Engineer: How does a nanobody grip a surface where hydrophobic strand residues lie among arginines, lysines and a few acids? It has to cover the greasy parts without burying charges that have no partner. That is the problem at this site on the PARP catalytic domain-containing protein from Vitrella brassicaformis.

The target sequence is: MIAYHQTDEKSAKNIYHRGVDISLCQPYIAGKGFYTTSREDYTHHKAHNRGFMVKLGLRLGRARIFDEDGRGRARARGPLNEPLDGERLKAMGYDSVIVAYTNFLEYIIYEGARAVPLDWYPYPRQRH

The starting nanobody is: QVQLQESGGGSVQAGGSLRLSCVASGSIYRILIADWYRQAPGKQRELVAGINSLGNIEYGDFVKGRFTISRDNAKNTVYLQMDSLKPEDTAVYYCAALILLRSGSYGDYWGHGTQVTVSS

Predicted complex (target, then binder):
């Protein structure tokens, strides 16, 4: 599937040329992983760094799906009351996480091999 | 149409080896990501190995150095070398890939699977 990640220029360049390195990622609602969105235009609300987009191809494998809790902030919820990580997901037989928002999906991967960068560019896109 | 075809499965004694192949055919420009999965009866499908076009590799924790994923881009083929096989490796093994088509579109494809049986 196709997914989007907004970040700063240096990080986008590194991801495009070197691939995704999970060791460089910060932990958020679904733990330490690489966070992407299904839609380019919804990266702005989720990005901690801005200015450049990375377009990626992903293979999620078996995804654990969570809904947003309906208070305007996404919260991963399931049979676990604890923050997720890649090791817990693998022990449960899952390879990735999907968080379902009203207008877009968030995809989280925990291994760099699940992604291939396809393109990178300034965001917002340059107007003609 | 794009098709993935696994081969190289069969029966082997514990401690033996098998080499699985996955050949992609059709209007393919490039395999971007390729995975091997396995599923035993009554169990969940699990990742065995994955490789992307940058050469990044992932193995399932149960592999413990026994299996090696590789690719031959010229042949549109992905391999799984399986050594030191155990009875618990008995499963149907599936190839799956994200592929860039000659049309410029992307697609996700699955093979039909190949049986691996490891006897005590």
């Amino acid at each position: 599937m196709i997914a989007y990640h907004q970040t700063d220029e240096k990080s986008a360049k590194n991801i495009y040329h070197r691939g995704v390195d999970i060791s460089l990622c910060q932990p958020y609602i679904a733990g330490k992983g690489f966070y992407t969105t299904s839609r380019e235009d919804y990266t702005h609300h989720k990005a901690h760094n801005r200015g450049f987009m990375v377009k990626l191809g992903l293979r999620l494998g078996r995804a654990r799906i969570f809904d947003e809790d309906g208070r305007g902030r996404a919260r991963a919820r399931g049979p676990l009351n604890e923050p997720l990580d890649g090791e817990r997901l693998k022990a449960m037989g899952y390879d990735s996480v999907i968080v379902a928002y009203t207008n877009f999906l968030e995809y989280i991967i925990y291994e760099g091999a699940r992604a291939v960068p396809l393109d990178w560019y300034p965001y917002p896109r340059q107007r003609h | 149409q794009v098709q993935l075809q696994e081969s190289g499965g069969g029966s082997v004694q514990a401690g033996g080896s098998l080499r699985l192949s996955c050949v992609a055919s059709g209007s393919i420009y490039r395999i971007l990501i390729a995975d091997w999965y396995r599923q035993a009866p009554g169990k969940q499908r699990e990742l065995v190995a994955g490789i992307n076009s940058l050469g990044n590799i992932e193995y399932g924790d149960f592999v413990k150095g026994r299996f090696t994923i590789s690719r031959d881009n010229a042949k549109n083929t992905v391999y799984l070398q399986m050594d030191s096989l155990k009875p618990e490796d008995t499963a149907v093994y599936y190839c799956a890939a994200l592929i860039l088509l000659r049309s410029g579109s992307y697609g996700d494809y699955w093979g039909h699977g190949t049986q691996v049986t490891v006897s005590s």

Analyst: All structures and binding effects here are computed, with nothing measured at the bench. Numbering runs sequentially along each chain and follows no antibody scheme. Each candidate is made from the current lead, initially the starting nanobody, and compared with it.

Engineer: What happens with Asn56→Asp in CDR2 and Tyr106→Lys in CDR3?

Analyst: Predicted affinity decreases sharply. In the current lead, Asn56 rests against target Ala113, and Tyr106 covers target Ile2 and Leu118. The candidate has no reliable pose, so its contacts are unknown. Both edits bring charge to nonpolar partners, a plausible cost, but their effects cannot be separated.

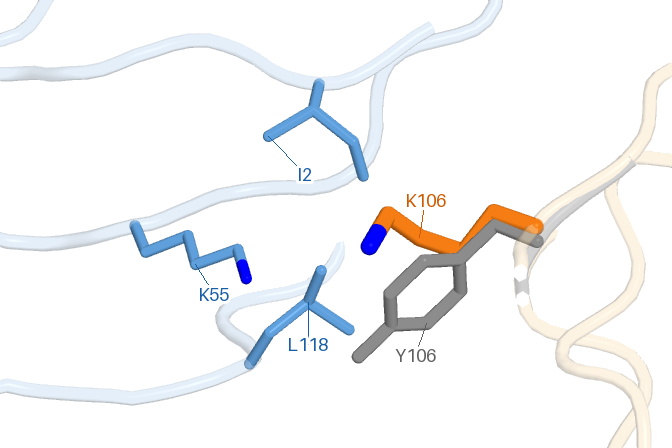
Tyr106→Lys is laid onto the earlier pose near target Ile2, Lys55 and Leu118, with the old side chain gray, the new one orange and target residues blue. These views use one predicted model apiece and draw its polar contacts as dashes; only those that persist from model to model count as bonds in the text.

Engineer: And Tyr106→Arg alone?

Analyst: It is predicted to impair binding severely, and the nanobody cannot be placed with confidence. Target Ile2 and Leu118 probably suit tyrosine's aromatic ring better than a flexible side chain whose charged tip needs water or an acid.

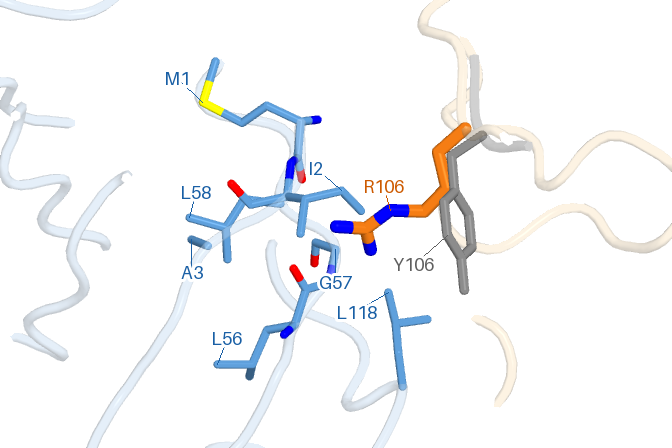
Tyr106→Arg is overlaid on the earlier pose beside target Met1, Ile2 and Leu118.

Engineer: What about Ala97→Ile, at the start of CDR3?

Analyst: A large decrease in predicted affinity follows. Ala97 only grazes target Arg59, and with isoleucine no dependable pose emerges. So faint a contact explains little, though a bulky, branched residue might disturb the base of the loop.

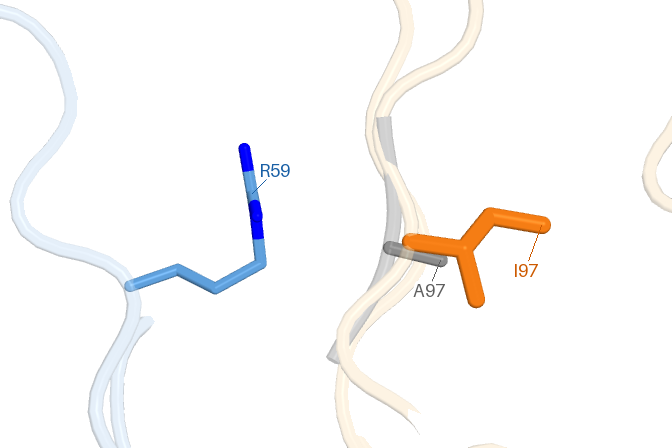
Ala97→Ile is set on the earlier pose near target Arg59.

Engineer: How does Asp35→Phe in CDR1 fare with Ala96→Asn in CDR3?

Analyst: The pair is predicted to impair binding greatly. Asp35 forms a salt bridge with target Arg59, which Ala96 merely brushes. The new arrangement is uncertain, but phenylalanine cannot supply that negative charge. This is a likely cause, although the asparagine may contribute.

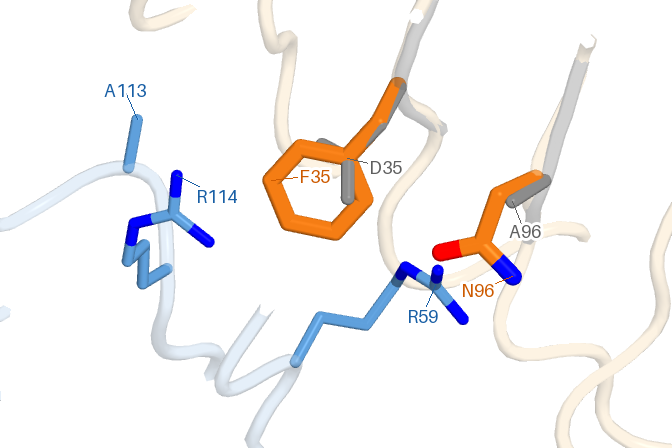
Asp35→Phe and Ala96→Asn are superimposed on the earlier pose by target Arg59, Ala113 and Arg114.

Engineer: Suppose the edits are Ile33→Phe in CDR1 and Ser53→Glu in CDR2?

Analyst: Predicted affinity decreases steeply. Ile33 nestles among target Leu58, Arg59, Ala115 and Val116, while Ser53 just reaches that valine. The candidate gives no trustworthy complex. The ring may crowd the site, or glutamate may sit poorly by a hydrophobic neighbour.

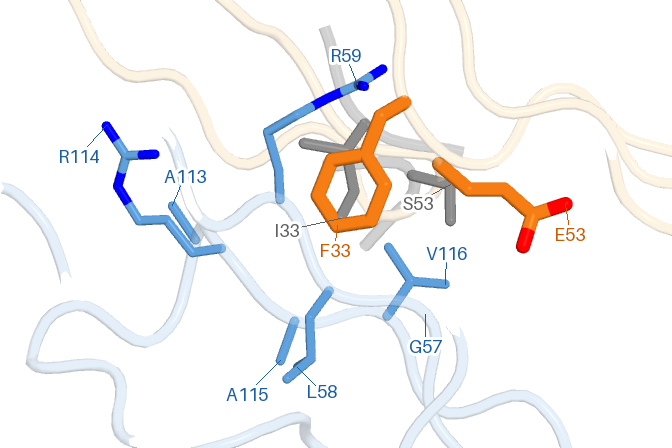
Ile33→Phe and Ser53→Glu appear with target Leu58, Arg59, Ala115 and Val116.

Engineer: What do Ala97→Trp and Leu98→Val do in CDR3?

Analyst: They are predicted to impair binding heavily. Leu98 lies against target Gly57 and Arg59, with Ala97 at the arginine's fringe, and no convincing pose survives the edits. Valine has less reach and tryptophan demands far more room, so either could upset the fit.

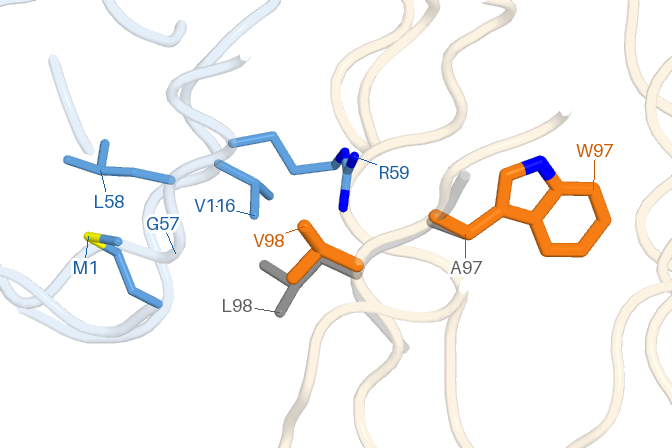
Ala97→Trp and Leu98→Val are placed on the earlier pose near target Gly57, Leu58 and Arg59.

Engineer: And Glu58→Asp in CDR2?

Analyst: Predicted affinity decreases, so the starting design remains the current lead. Glu58 forms salt bridges with target Lys90 and Arg114 while lying against the like-charged target Glu111. Asp58 touches target Glu111 and Ala113 and hydrogen-bonds to the latter's backbone, but makes neither bridge. Being one carbon shorter seems to cost it those partners in this setting.

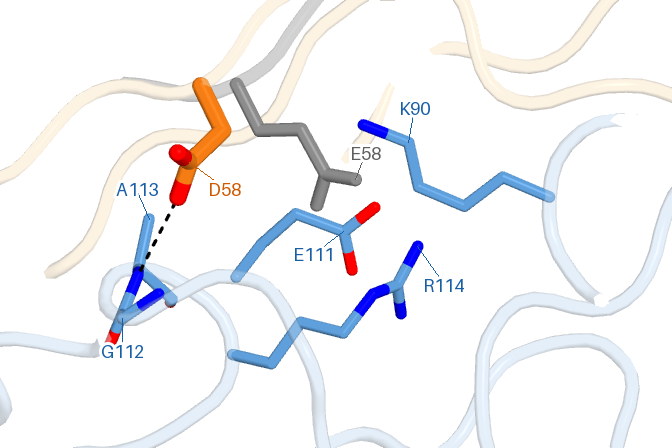
Glu58→Asp is shown with target Lys90, Glu111, Ala113 and Arg114.

Engineer: What comes of Leu54→Tyr with Asn56→Tyr, in the same loop?

Analyst: This candidate shows a large decrease in predicted affinity. Leu54 meets target Pro117 and Asn56 meets target Ala113, whereas the tyrosines cannot be reliably positioned. Two large rings may be too much here, though either alone could be responsible.

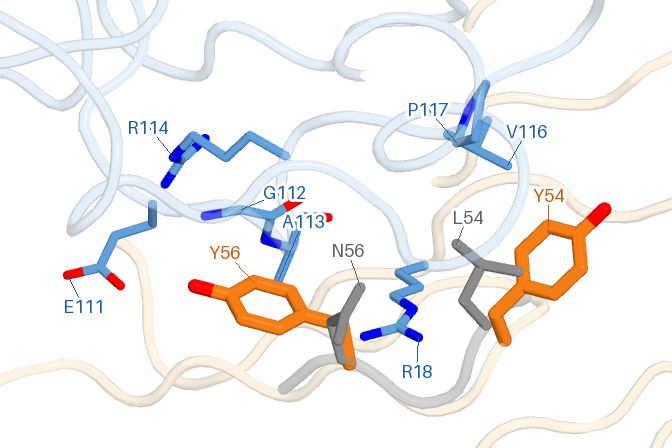
Leu54→Tyr and Asn56→Tyr are laid over the earlier pose beside target Ala113, Val116 and Pro117.

Engineer: How about Asp35→Thr?

Analyst: That edit is predicted to impair binding severely, leaving no credible pose. Threonine is small and polar, but it cannot replace the salt bridge to target Arg59. Together with the phenylalanine candidate, this suggests that the charge at binder position 35 matters.

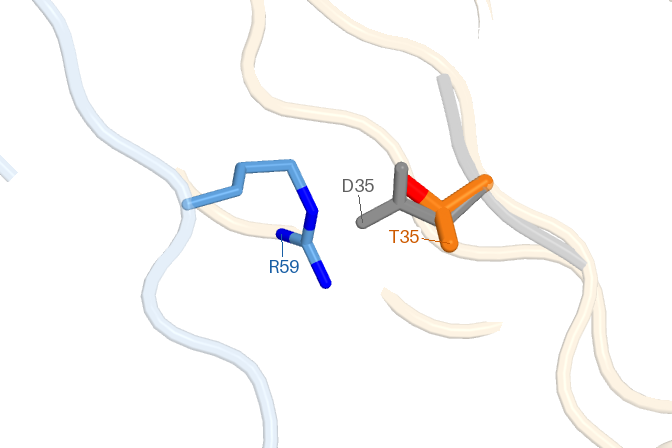
Asp35→Thr is overlaid on the earlier pose next to target Arg59.

Engineer: What happens with Tyr29→Phe in CDR1 and Ile57→Phe in CDR2?

Analyst: Predicted affinity increases, and this candidate becomes the current lead, carrying both edits forward. Binder residue 29 has no persistent target contact before or after losing its hydroxyl, and residue 57 only skims target Ala113 in either form. However, the neighbouring binder Glu58 gains packing against target Ala113 and Arg114. The benefit may be indirect, through how CDR2 settles, and neither edit can take sole credit.

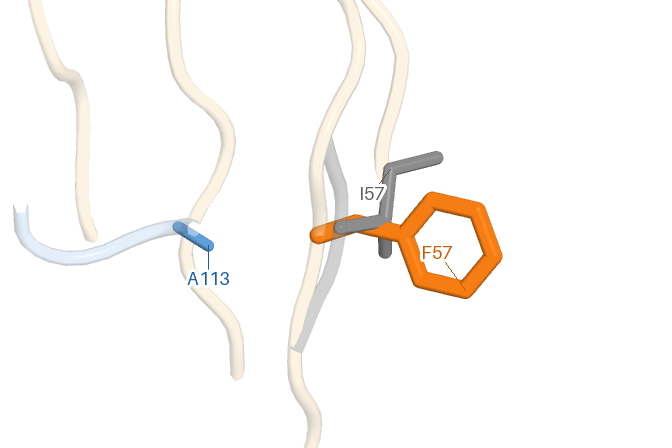
Ile57→Phe is shown beside target Ala113.

Engineer: From there, what about Tyr106→Gln and Asp108→Phe in CDR3?

Analyst: Together they are predicted to impair binding greatly. Tyr106 covers target Ile2 and Leu118, while Asp108 pairs with target Arg59 and hydrogen-bonds to the backbone of target Met1. No firm pose remains. Removing a ring from a hydrophobic patch and an acid from an arginine could each be costly.

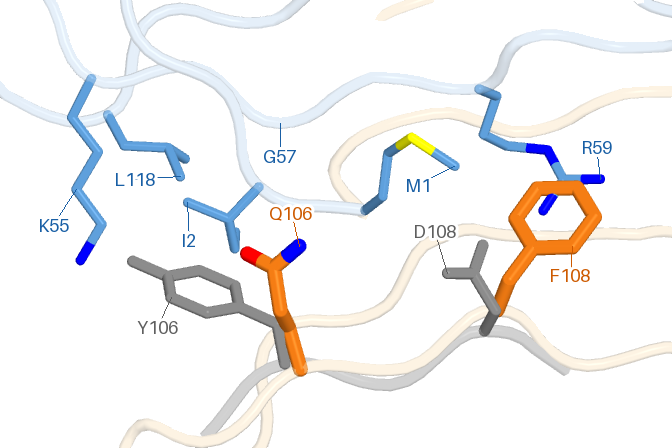
Tyr106→Gln and Asp108→Phe are set on the earlier pose near target Met1, Ile2, Arg59 and Leu118.

Engineer: And Ile33→Gln combined with Glu58→Thr?

Analyst: Predicted affinity decreases sharply, and the new contacts cannot be assigned. Glutamine puts a polar amide where Ile33 fits among target Leu58, Arg59, Ala115 and Val116. Threonine removes the charge that pairs with target Arg114. Both are reasonable suspects.

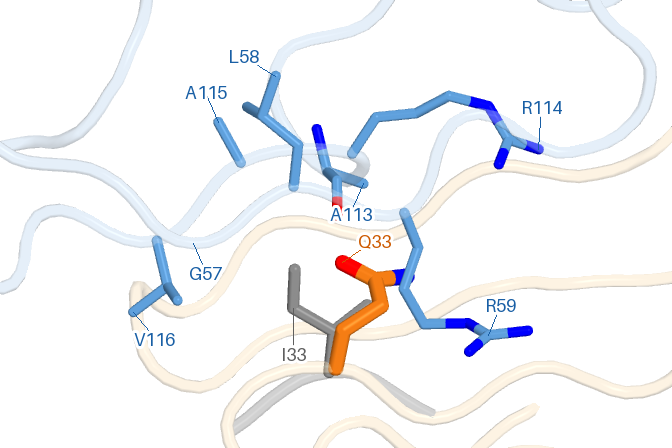
Ile33→Gln is placed on the earlier pose among target Leu58, Arg59, Ala115 and Val116.

Engineer: What does Ala96→Pro do?

Analyst: It is predicted to impair binding drastically. Alanine's marginal contact with target Arg59 hardly accounts for that, and the candidate lacks a dependable pose. Proline restricts the backbone and removes an amide hydrogen, which could distort the strand leading into CDR3.

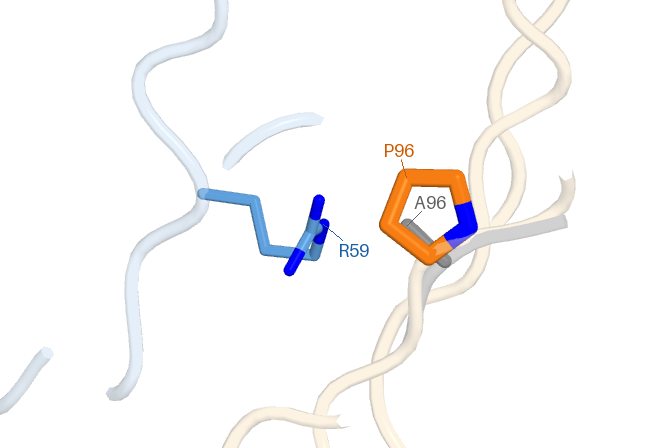
Ala96→Pro is superimposed on the earlier pose near target Arg59.

Engineer: How do Leu32→Ile in CDR1 and Ala97→Gly fare?

Analyst: Predicted affinity decreases by a wide margin. Ile32 still touches target Val116, as leucine does, while Gly97 loses alanine's faint contact with target Arg59. The pose also shifts. Binder Ile33 leaves target Ala115 and Val116 and picks up target Gly57. Binder Asn52 loses its hydrogen bond to the backbone of target Ala115, although it and Leu54 gain contact with target Val116. The new contacts apparently fail to compensate, and either edit might drive the movement.

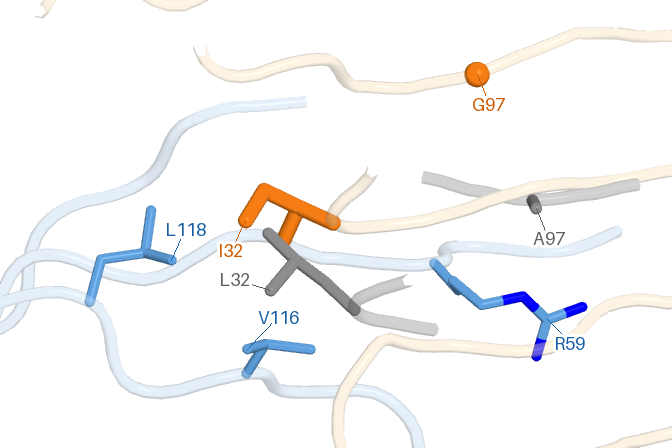
Leu32→Ile and Ala97→Gly appear with target Arg59, Val116 and Leu118.

Engineer: What about Glu58→Asp on the current lead, which carries Phe29 and Phe57?

Analyst: Here it is predicted to improve binding, and the candidate takes over as the current lead. Asp58 gives up glutamate's packing against target Arg114 but keeps the salt bridge to it. It still touches target Glu111 and Ala113, without the close approach of like charges.

In the starting design, this edit also eases that repulsion but forfeits the salt bridges. One or both phenylalanines may position the loop so that the shorter acid can reach. An edit's value can therefore depend on the sequence around it.

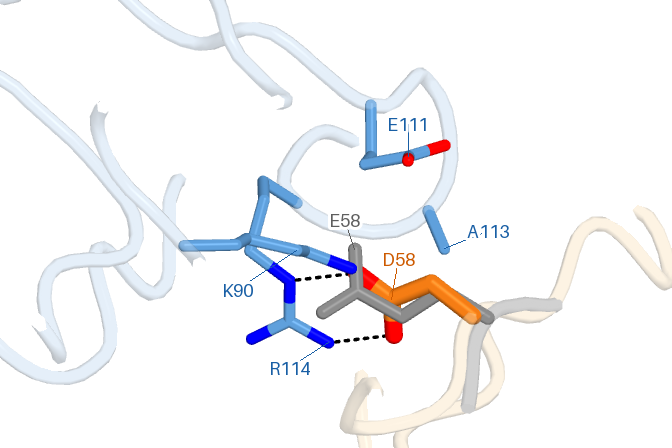
Glu58→Asp is drawn among target Lys90, Glu111, Ala113 and Arg114.

Engineer: What follows from Ile33→Val with Tyr106→Phe?

Analyst: Predicted affinity decreases greatly, with no reliable pose. Valine trims a carbon from the contact around target Leu58 and Val116, and phenylalanine removes the hydroxyl from the ring on target Ile2 and Leu118. The contacts do not explain why such modest edits cost so much, or which matters more.

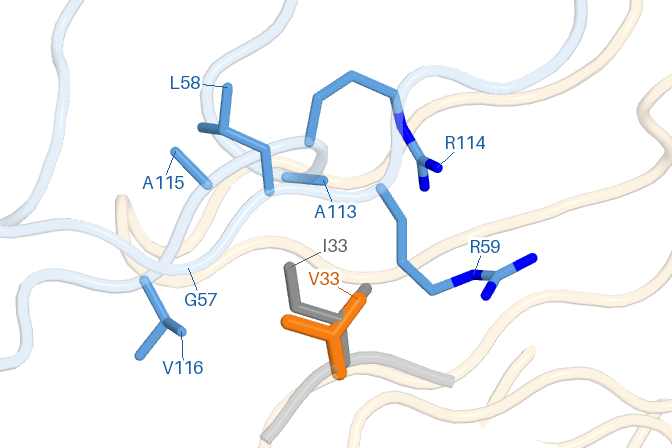
Ile33→Val is laid onto the earlier pose by target Leu58, Arg59, Ala115 and Val116.

Engineer: And Ile33→Phe by itself?

Analyst: It is predicted to impair binding severely. Isoleucine's fit against target Leu58, Arg59, Ala115 and Val116 gives way to an uncertain complex, this time without Ser53→Glu. Both side chains are hydrophobic, so size and shape probably decide the result.

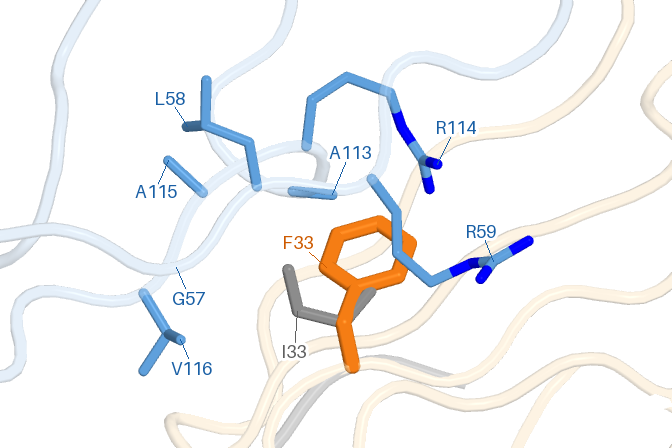
Ile33→Phe is overlaid on the earlier pose amid target Leu58, Arg59, Ala115 and Val116.

Engineer: Which design is best overall?

Analyst: The one carrying Tyr29→Phe, Ile57→Phe and Glu58→Asp. Its predicted affinity is far higher than the starting nanobody's, and its interface is modelled with confidence.

Its sequence is: QVQLQESGGGSVQAGGSLRLSCVASGSIFRILIADWYRQAPGKQRELVAGINSLGNFDYGDFVKGRFTISRDNAKNTVYLQMDSLKPEDTAVYYCAALILLRSGSYGDYWGHGTQVTVSS

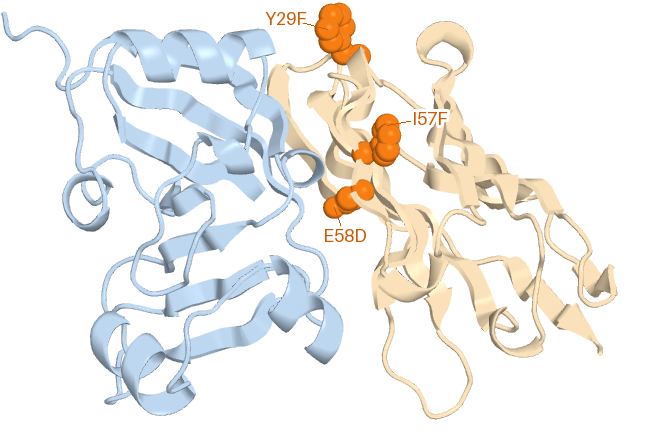
The whole final complex shows the target in pale blue and the binder in pale orange, with binder Phe29, Phe57 and Asp58 as orange spheres.

Engineer: So what does this target want from a binder?

Analyst: The predictions favor acids facing its arginines, alongside closely fitted hydrophobic side chains. In the final model, binder Asp35 pairs with target Arg59 and Arg114, binder Asp108 with Arg59, and binder Asp58 with Arg114. Aspartate beats glutamate at position 58 only in the design carrying Phe29 and Phe57.

For packing, they favor keeping the binder's branched Ile33 against target Leu58, Ala115 and Val116, and its aromatic Tyr106 over target Ile2 and Leu118. Binder leucines 32, 54 and 98 add nonpolar contact, and binder Asn52 hydrogen-bonds to the target backbone, though no candidate isolates their contributions.

They argue against removing the charge at binder position 35, adding positive charge at 106, enlarging Ile33, or replacing the small alanines at 96 and 97. The room for predicted improvement appears to lie around binder positions 57 and 58, with the central contacts left intact.